Nanobody substitutions against an ACT domain-containing protein

The target is an ACT domain-containing protein from Pseudomonadota.

Target sequence, possibly one domain of the protein: MSDCASFTVARFTVLAEAYPGLLSRVLEPFAKRDLTPDRLRAQREGEYLRVEIGLDAMPVEMLHLVAGNLGQIVGVLRVEAMEGRHIRLAA

Starting nanobody, numbered sequentially along the chain: QVQLQESGGGLVQPGGSLRLSCAASGSTSSINVMGWYRQAPGKQRELVAAISRSGSPDYADSVKGRFTISRDNAKNTVYLQMNSLKPEDTAVYYCTAMVQRERKAYWGQGTQVTVSS

Folding the sequences together gives this model.
Amino acid sequence: MSDCASFTVARFTVLAEAYPGLLSRVLEPFAKRDLTPDRLRAQREGEYLRVEIGLDAMPVEMLHLVAGNLGQIVGVLRVEAMEGRHIRLAA
Amino acid sequence: QVQLQESGGGLVQPGGSLRLSCAASGSTSSINVMGWYRQAPGKQRELVAAISRSGSPDYADSVKGRFTISRDNAKNTVYLQMNSLKPEDTAVYYCTAMVQRERKAYWGQGTQVTVSS
Repeated sequence: MSDCASFTVARFTVLAEAYPGLLSRVLEPFAKRDLTPDRLRAQREGEYLRVEIGLDAMPVEMLHLVAGNLGQIVGVLRVEAMEGRHIRLAA
Repeated sequence: QVQLQESGGGLVQPGGSLRLSCAASGSTSSINVMGWYRQAPGKQRELVAAISRSGSPDYADSVKGRFTISRDNAKNTVYLQMNSLKPEDTAVYYCTAMVQRERKAYWGQGTQVTVSS
């Protein structure tokens, strides 16, 4: 029960206005929950930034909470949260 | 390994208050998030509140403003102060501890909270 259903592979994609504080604000929802992303990519697209954040071990019940926080960041236009395959504990 | 010991459940009238406690022992330094889930008869288990190592809380919409989660790092204990209780809050409440490194959540055995009119 507790092991298999609690974590998943997750990817968050954020499209936002480009400004100096945006990236740090994007990382804050993860940091405040003591979660370490496995991947972070940011690409400038004109006046916008596209940021992708990936976690191999994302608590399933926090996925929508993080997505909600990301959507409240000043200048964020779109947030997509994708749940990948549930991580199965081998041991 | 993490062990969780819950306490504080019981029977209370609507509008009353209860305080749940959950003490963690074992490998507590690896715990990223502690929290409470609840499950009422015939319903799916739902997140009630969670608090991270840094003390940042999350709440379900249904309990915001009525419940407060807090953490005592020295005791490795989390508390859920439940005020303005409603019959809809009746459920078994489970303490949880989430460990990202292990990709594992630990669960307590649950404590019954009953709010009867």

The structures and binding effects described here, however plausible, are computed and have not been measured.

The first candidate makes the substitution A50R in CDR2 of the starting design, which serves as the initial reference. A50 only grazes target M62. Computed binding goes down sharply. The model finds no convincing bound arrangement, perhaps because a long, charged arginine cannot be accommodated beside the target's methionine.

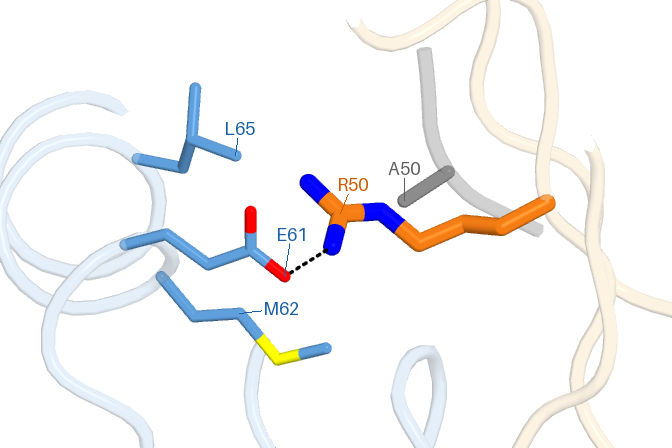
A50R, with the old side chain in gray, the new one in orange and target E61, M62 and L65 in blue. Only one of the repeated predictions is pictured each time, with dashes for its possible hydrogen bonds; the discussion ignores those that don't recur across predictions.

V33D changes a CDR1 valine that rests against target M62. The predicted effect is strongly negative. No reliable complex emerges, and a likely reason is that aspartate removes a nonpolar contact and puts a charge where it is costly to shed water.

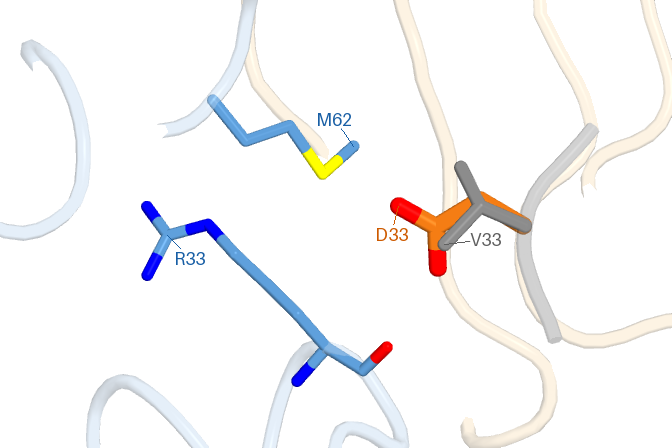
V33D laid onto the earlier design's pose, with target R33 and M62.

V99I adds a methyl group to a CDR3 residue at the edge of contact with target F7. This is predicted to boost binding, and the candidate becomes the reference. I99 still hardly reaches F7, but its binder neighbor Q100 now packs against target A57. The benefit may therefore be indirect, through the way the loop sits.

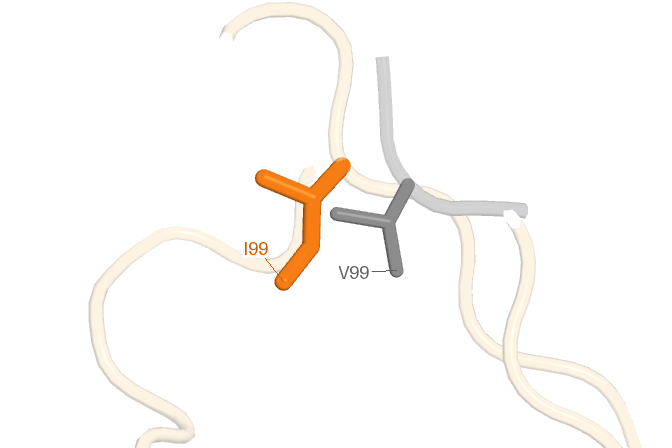
V99I, with no target residue close enough to be drawn.

S56N, P57L and D58A come together in CDR2. Binder S56 lies against target K32, which P57 only brushes, while D58 forms a salt bridge with target R33 and contacts L65. The candidate is much less likely to bind, by the model, and cannot be placed with confidence. Losing the charge pair is a plausible cause, though its effect cannot be separated from the other two changes.

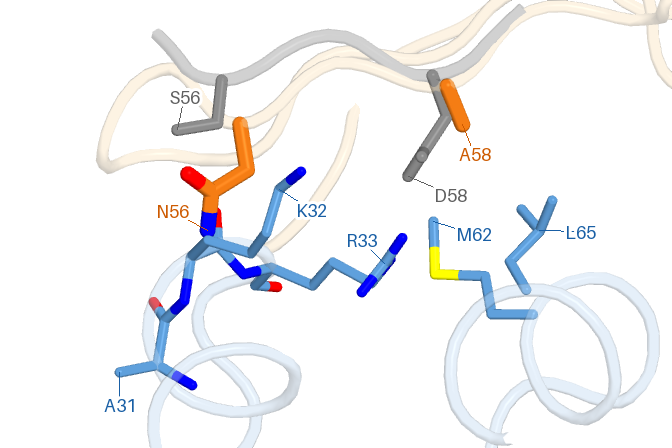
S56N and D58A laid onto the earlier design's pose, with target K32, R33, M62 and L65.

V33L lengthens the binder valine that touches target M62. The candidate is predicted to bind more tightly, so L33 joins I99 in the reference. The leucine packs against target R33, while binder R103 loses its packing on target D56. Leucine's extra reach probably lets it use the hydrocarbon stretch of the arginine side chain as a packing surface.

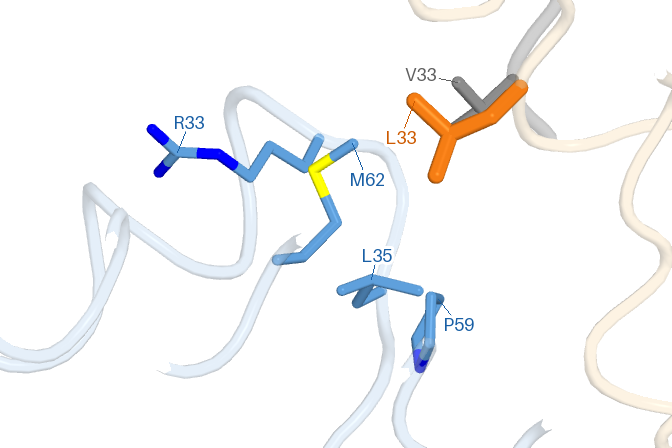
V33L among target R33, L35, P59 and M62.

I31R replaces a CDR1 isoleucine in marginal contact with target D34. It is predicted to diminish binding greatly and is not kept. R31 finds no lasting partner, despite the nearby acid. Binder N32 loses its hydrogen bonds to the side chain and backbone of D34, and binder R53 trades packing on D34 for a backbone hydrogen bond. Position 31 may matter mainly by holding its neighbor in place.

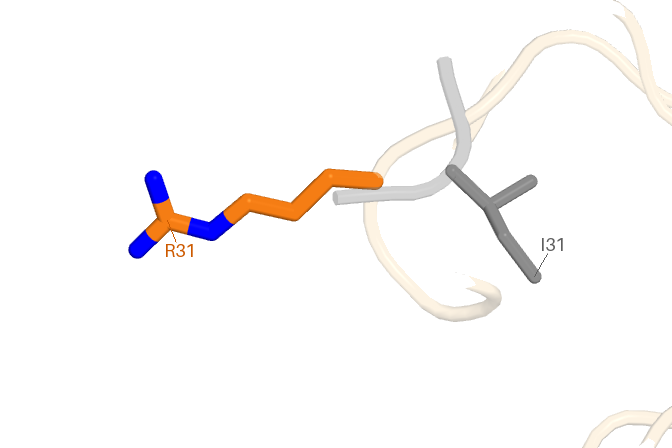
I31R, with no target residue near enough to appear.

D58W puts tryptophan in place of the binder aspartate that pairs with target R33 and touches L65. Computed binding falls steeply, and the reference stands. The model settles on no dependable pose. Tryptophan cannot supply the negative charge that complements R33, and its bulk may add to the difficulty.

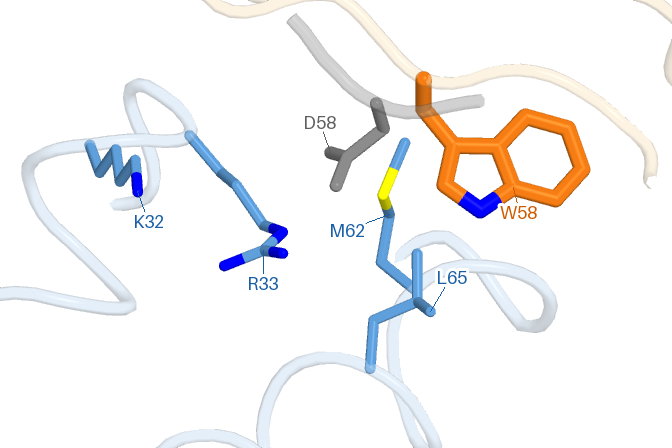
D58W beside target K32, R33, M62 and L65.

L33Y introduces an aromatic ring where the binder leucine meets target R33. The predicted effect is negative, so leucine stays. Y33 packs on target P59 and M62 instead of R33, and binder R103 gains contact with target F7. These contacts apparently do not compensate, which suggests that an aliphatic side chain fits this spot better than a broad, rigid ring.

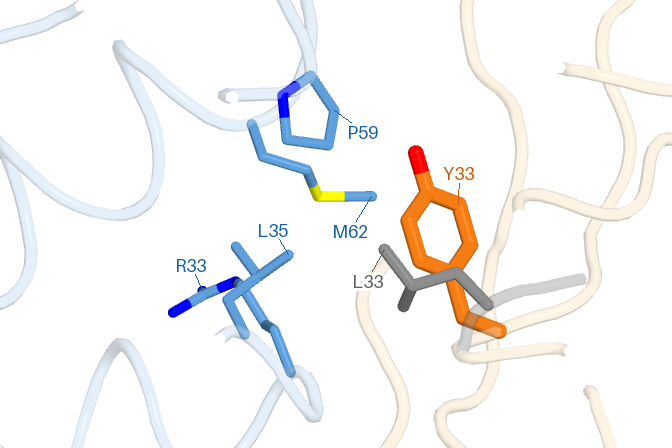
L33Y with target R33, L35, P59 and M62.

R103P alters a CDR3 arginine that makes a salt bridge to target D56 and leans on A57. The candidate is predicted to bind far more weakly. It yields no trustworthy complex. Proline removes the positive charge and restricts the backbone, and either could unsettle this loop.

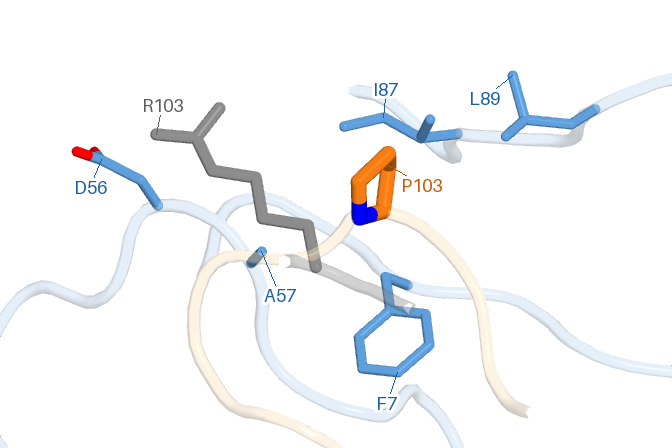
R103P near target F7, D56, A57, I87 and L89.

The next candidate combines N32G, S56G and M98L. Binder N32 packs on target D34 and hydrogen-bonds to its side chain and backbone, S56 contacts target K32, and M98 lies against target F7 and P59. Together they are predicted to diminish binding severely, and none is carried forward. The glycines scarcely reach their former partners, L98 keeps only P59, and binder Q100 stops packing on target A57. Gains elsewhere include binder L33 against target M62 and a salt bridge from binder D58 to target K32. Thinner contact across all three loops probably outweighs these, but no single substitution can be blamed.

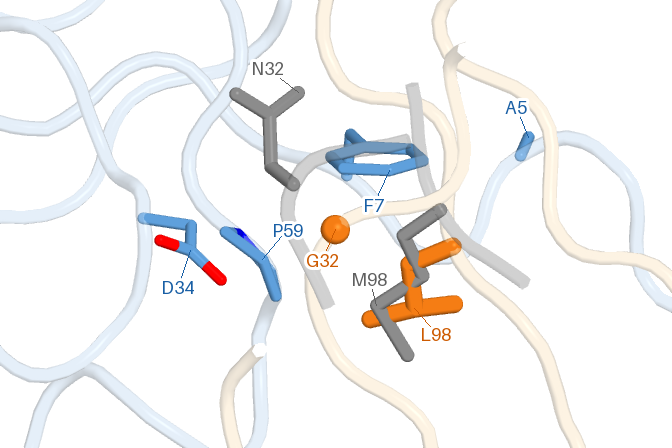
M98L and N32G with target A5, F7, D34 and P59.

S52M changes a CDR2 serine that hydrogen-bonds to the backbone of target K32 and sits against R33. By the model, this candidate is far less likely to bind. Its position on the target is left unresolved. Methionine lacks the hydroxyl and needs more room, so it probably suits such a close approach to the backbone poorly.

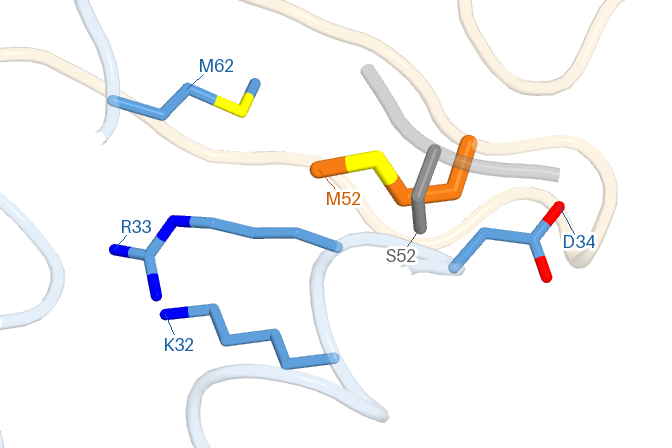
S52M alongside target K32, R33, D34 and M62.

S56Y, M98F and R103K are made together. In the reference, S56 touches target K32, M98 contacts target F7 and P59, and R103 pairs with target D56 while resting on A57. Computed binding goes up, and all three enter the reference. Y56 hydrogen-bonds to K32 and packs along target K32 and R33. F98 spreads over target F7, L35, A57, M58 and P59, while K103 preserves the arginine's contacts. Binder L33 also gains target P59 and M62, although binder Q100 loses its hold on A57. Fuller coverage by the two rings is a reasonable explanation, but the individual contributions are not isolated.

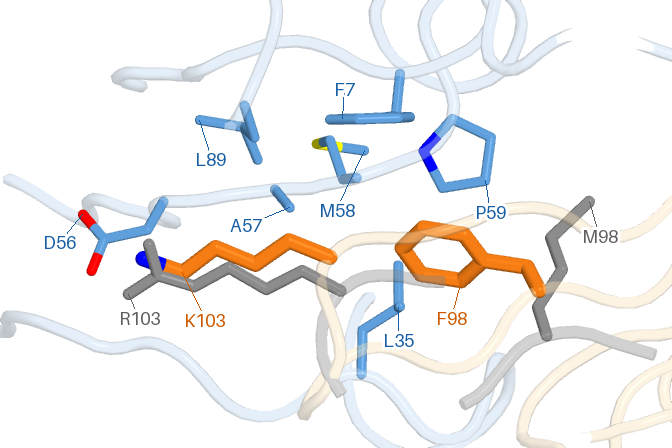
M98F and R103K with target F7, L35, D56, A57, M58 and P59.

D58F exchanges the binder aspartate, still paired with target R33 and touching L65, for phenylalanine. The predicted effect is large and negative, and D58 is retained. The ring packs on target K32, R33 and M62, but the salt bridge is gone and binder Y56 loses contact with R33. Every replacement tried here has removed the charge and fared badly, suggesting that added packing cannot stand in for it.

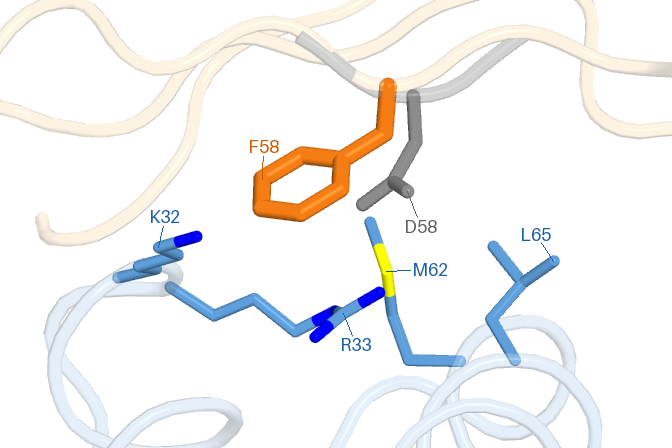
D58F with target K32, R33, M62 and L65.

Q100L replaces a CDR3 glutamine that packs against target L35 and hydrogen-bonds to the backbone of T36. The candidate is predicted to bind more weakly and is set aside. L100 touches target F7, L35 and P59, but the hydrogen bond disappears. Binder N32 also loses its bond to the backbone of target D34, and binder L33 loses target P59 and M62. Glutamine's directional bond may help align the surrounding interface.

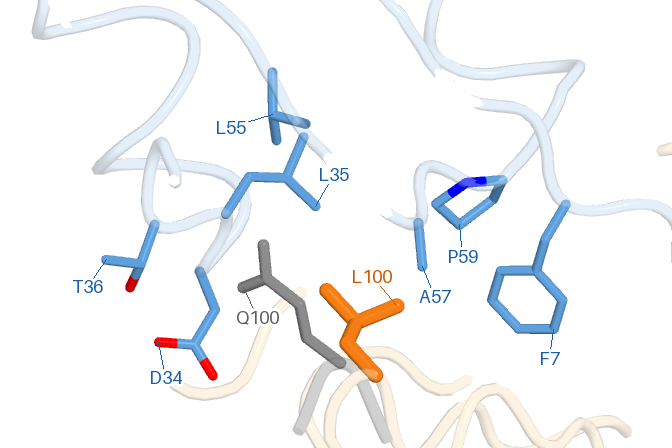
Q100L amid target F7, D34, L35, T36 and P59.

S52V places a small branched side chain where the binder serine bonds to the backbone of target K32 and contacts R33. Computed binding drops a long way, leaving the reference unchanged. V52 packs on target R33 and D34 without the hydrogen bond. Binder L33 loses R33, and binder R53 loses both its packing and its salt bridge with D34. As with methionine, the likely lesson is that this site needs serine's small size, its hydroxyl or both.

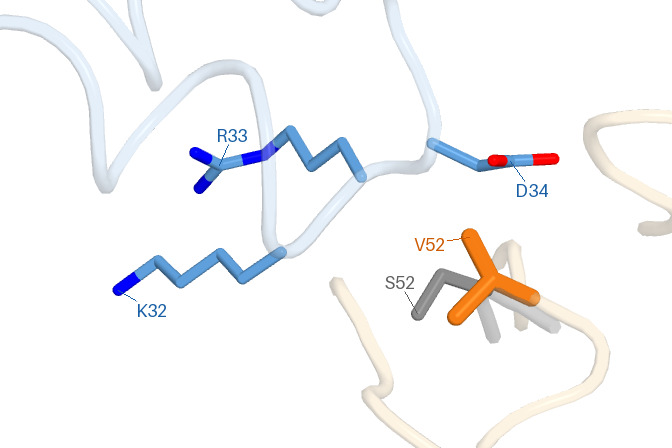
S52V next to target K32, R33 and D34.

A105L enlarges a CDR3 alanine that only skims target S6 and F7. Predicted binding is essentially unchanged, and the reference keeps alanine. L105 packs against S6, and binder framework residue R45 gains a hydrogen bond to the same serine. These extra contacts near the target's N terminus seem to offer little net benefit.

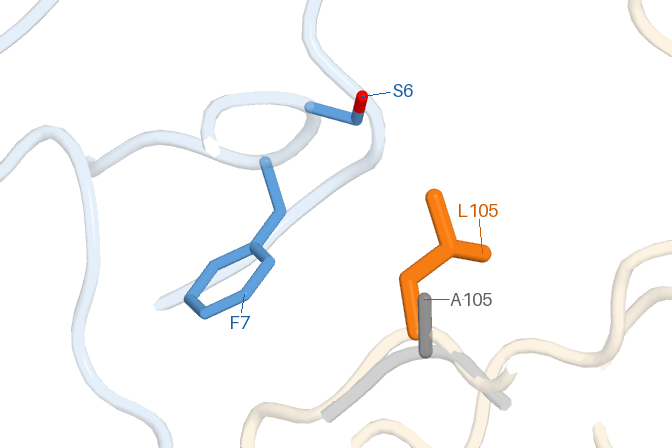
A105L with target S6 and F7.

I31N puts a polar amide in place of the binder isoleucine that brushes target D34. The substitution is predicted to diminish binding and is dropped. N31 makes no persistent target contact, and binder N32 loses its hydrogen bonds and packing with D34. New hydrogen bonds from binder R53 to D34 and from binder Q100 to the backbone of target A57 do not make up for this. The resemblance to I31R supports an indirect role for isoleucine in positioning CDR1.

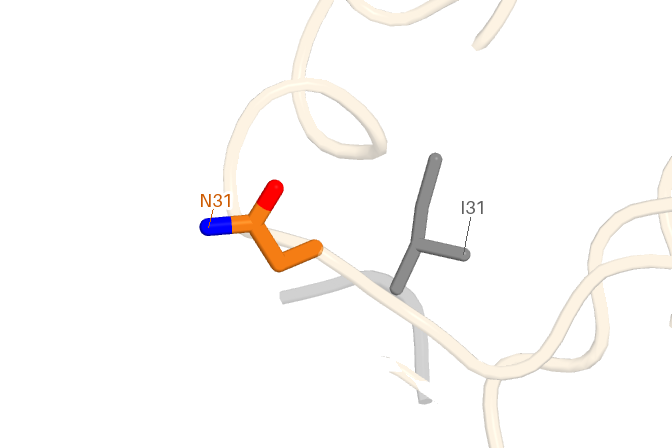
I31N with the old binder laid onto the new pose and no target residue close enough to be drawn.

N32R changes the binder asparagine that lies against target D34 and bonds to its side chain and backbone. Computed binding goes down, so asparagine remains. R32 still packs on D34 but forms neither hydrogen bond. Binder R53 gives up its salt bridge and packing with D34 for a backbone hydrogen bond, and binder L33 loses target R33. A second arginine near this acid may disturb an arrangement that the short amide complements.

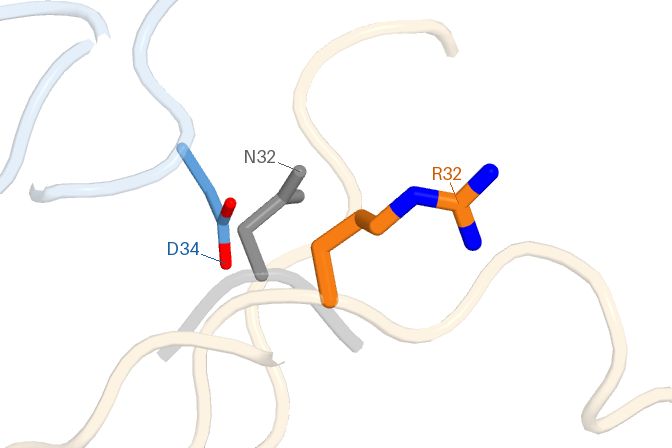
N32R beside target D34.

The best design overall carries V33L, S56Y, M98F, V99I and R103K. It is predicted to bind much more tightly than the starting nanobody, and its interface is modelled with confidence.

Final sequence: QVQLQESGGGLVQPGGSLRLSCAASGSTSSINLMGWYRQAPGKQRELVAAISRSGYPDYADSVKGRFTISRDNAKNTVYLQMNSLKPEDTAVYYCTAFIQREKKAYWGQGTQVTVSS

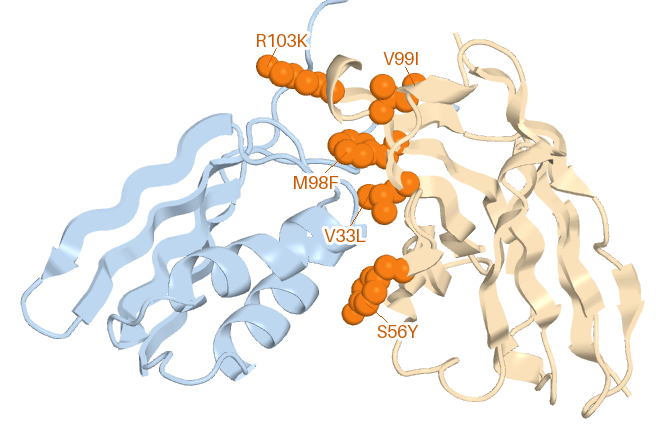
The whole final complex, with the target in pale blue, the binder in pale orange and the side chains that differ from the start as orange spheres.

Around target K32, R33 and D34, the predictions favor precise polar partners on the binder: a short amide at 32, a small hydroxyl at 52, arginine at 53 for D34 and an acid at 58 for R33. Leucine is the best residue tried at binder 33, where it reaches target R33, P59 and M62. Isoleucine is preferred at binder 31 and 99, probably for its influence on neighboring residues.

Along the adjoining surface, the predictions favor glutamine at binder 100 to bond with the backbone of target T36. They also favor, as a set, phenylalanine at 98 over the largely nonpolar patch around target F7, L35 and P59, tyrosine at 56 along target K32 and R33, and lysine at 103 to keep a positive charge opposite target D56. In the binder framework, Y37 and L47 meet target E61, and Y94 and W107 meet target M1, though these positions are untested.

The changes to avoid, by the model, are arginine at binder 50, aspartate or tyrosine at 33, proline at 103, and trading an established hydrogen bond or salt bridge for hydrophobic bulk. Predicted binding benefits most when packing grows while the key polar contacts stay in place.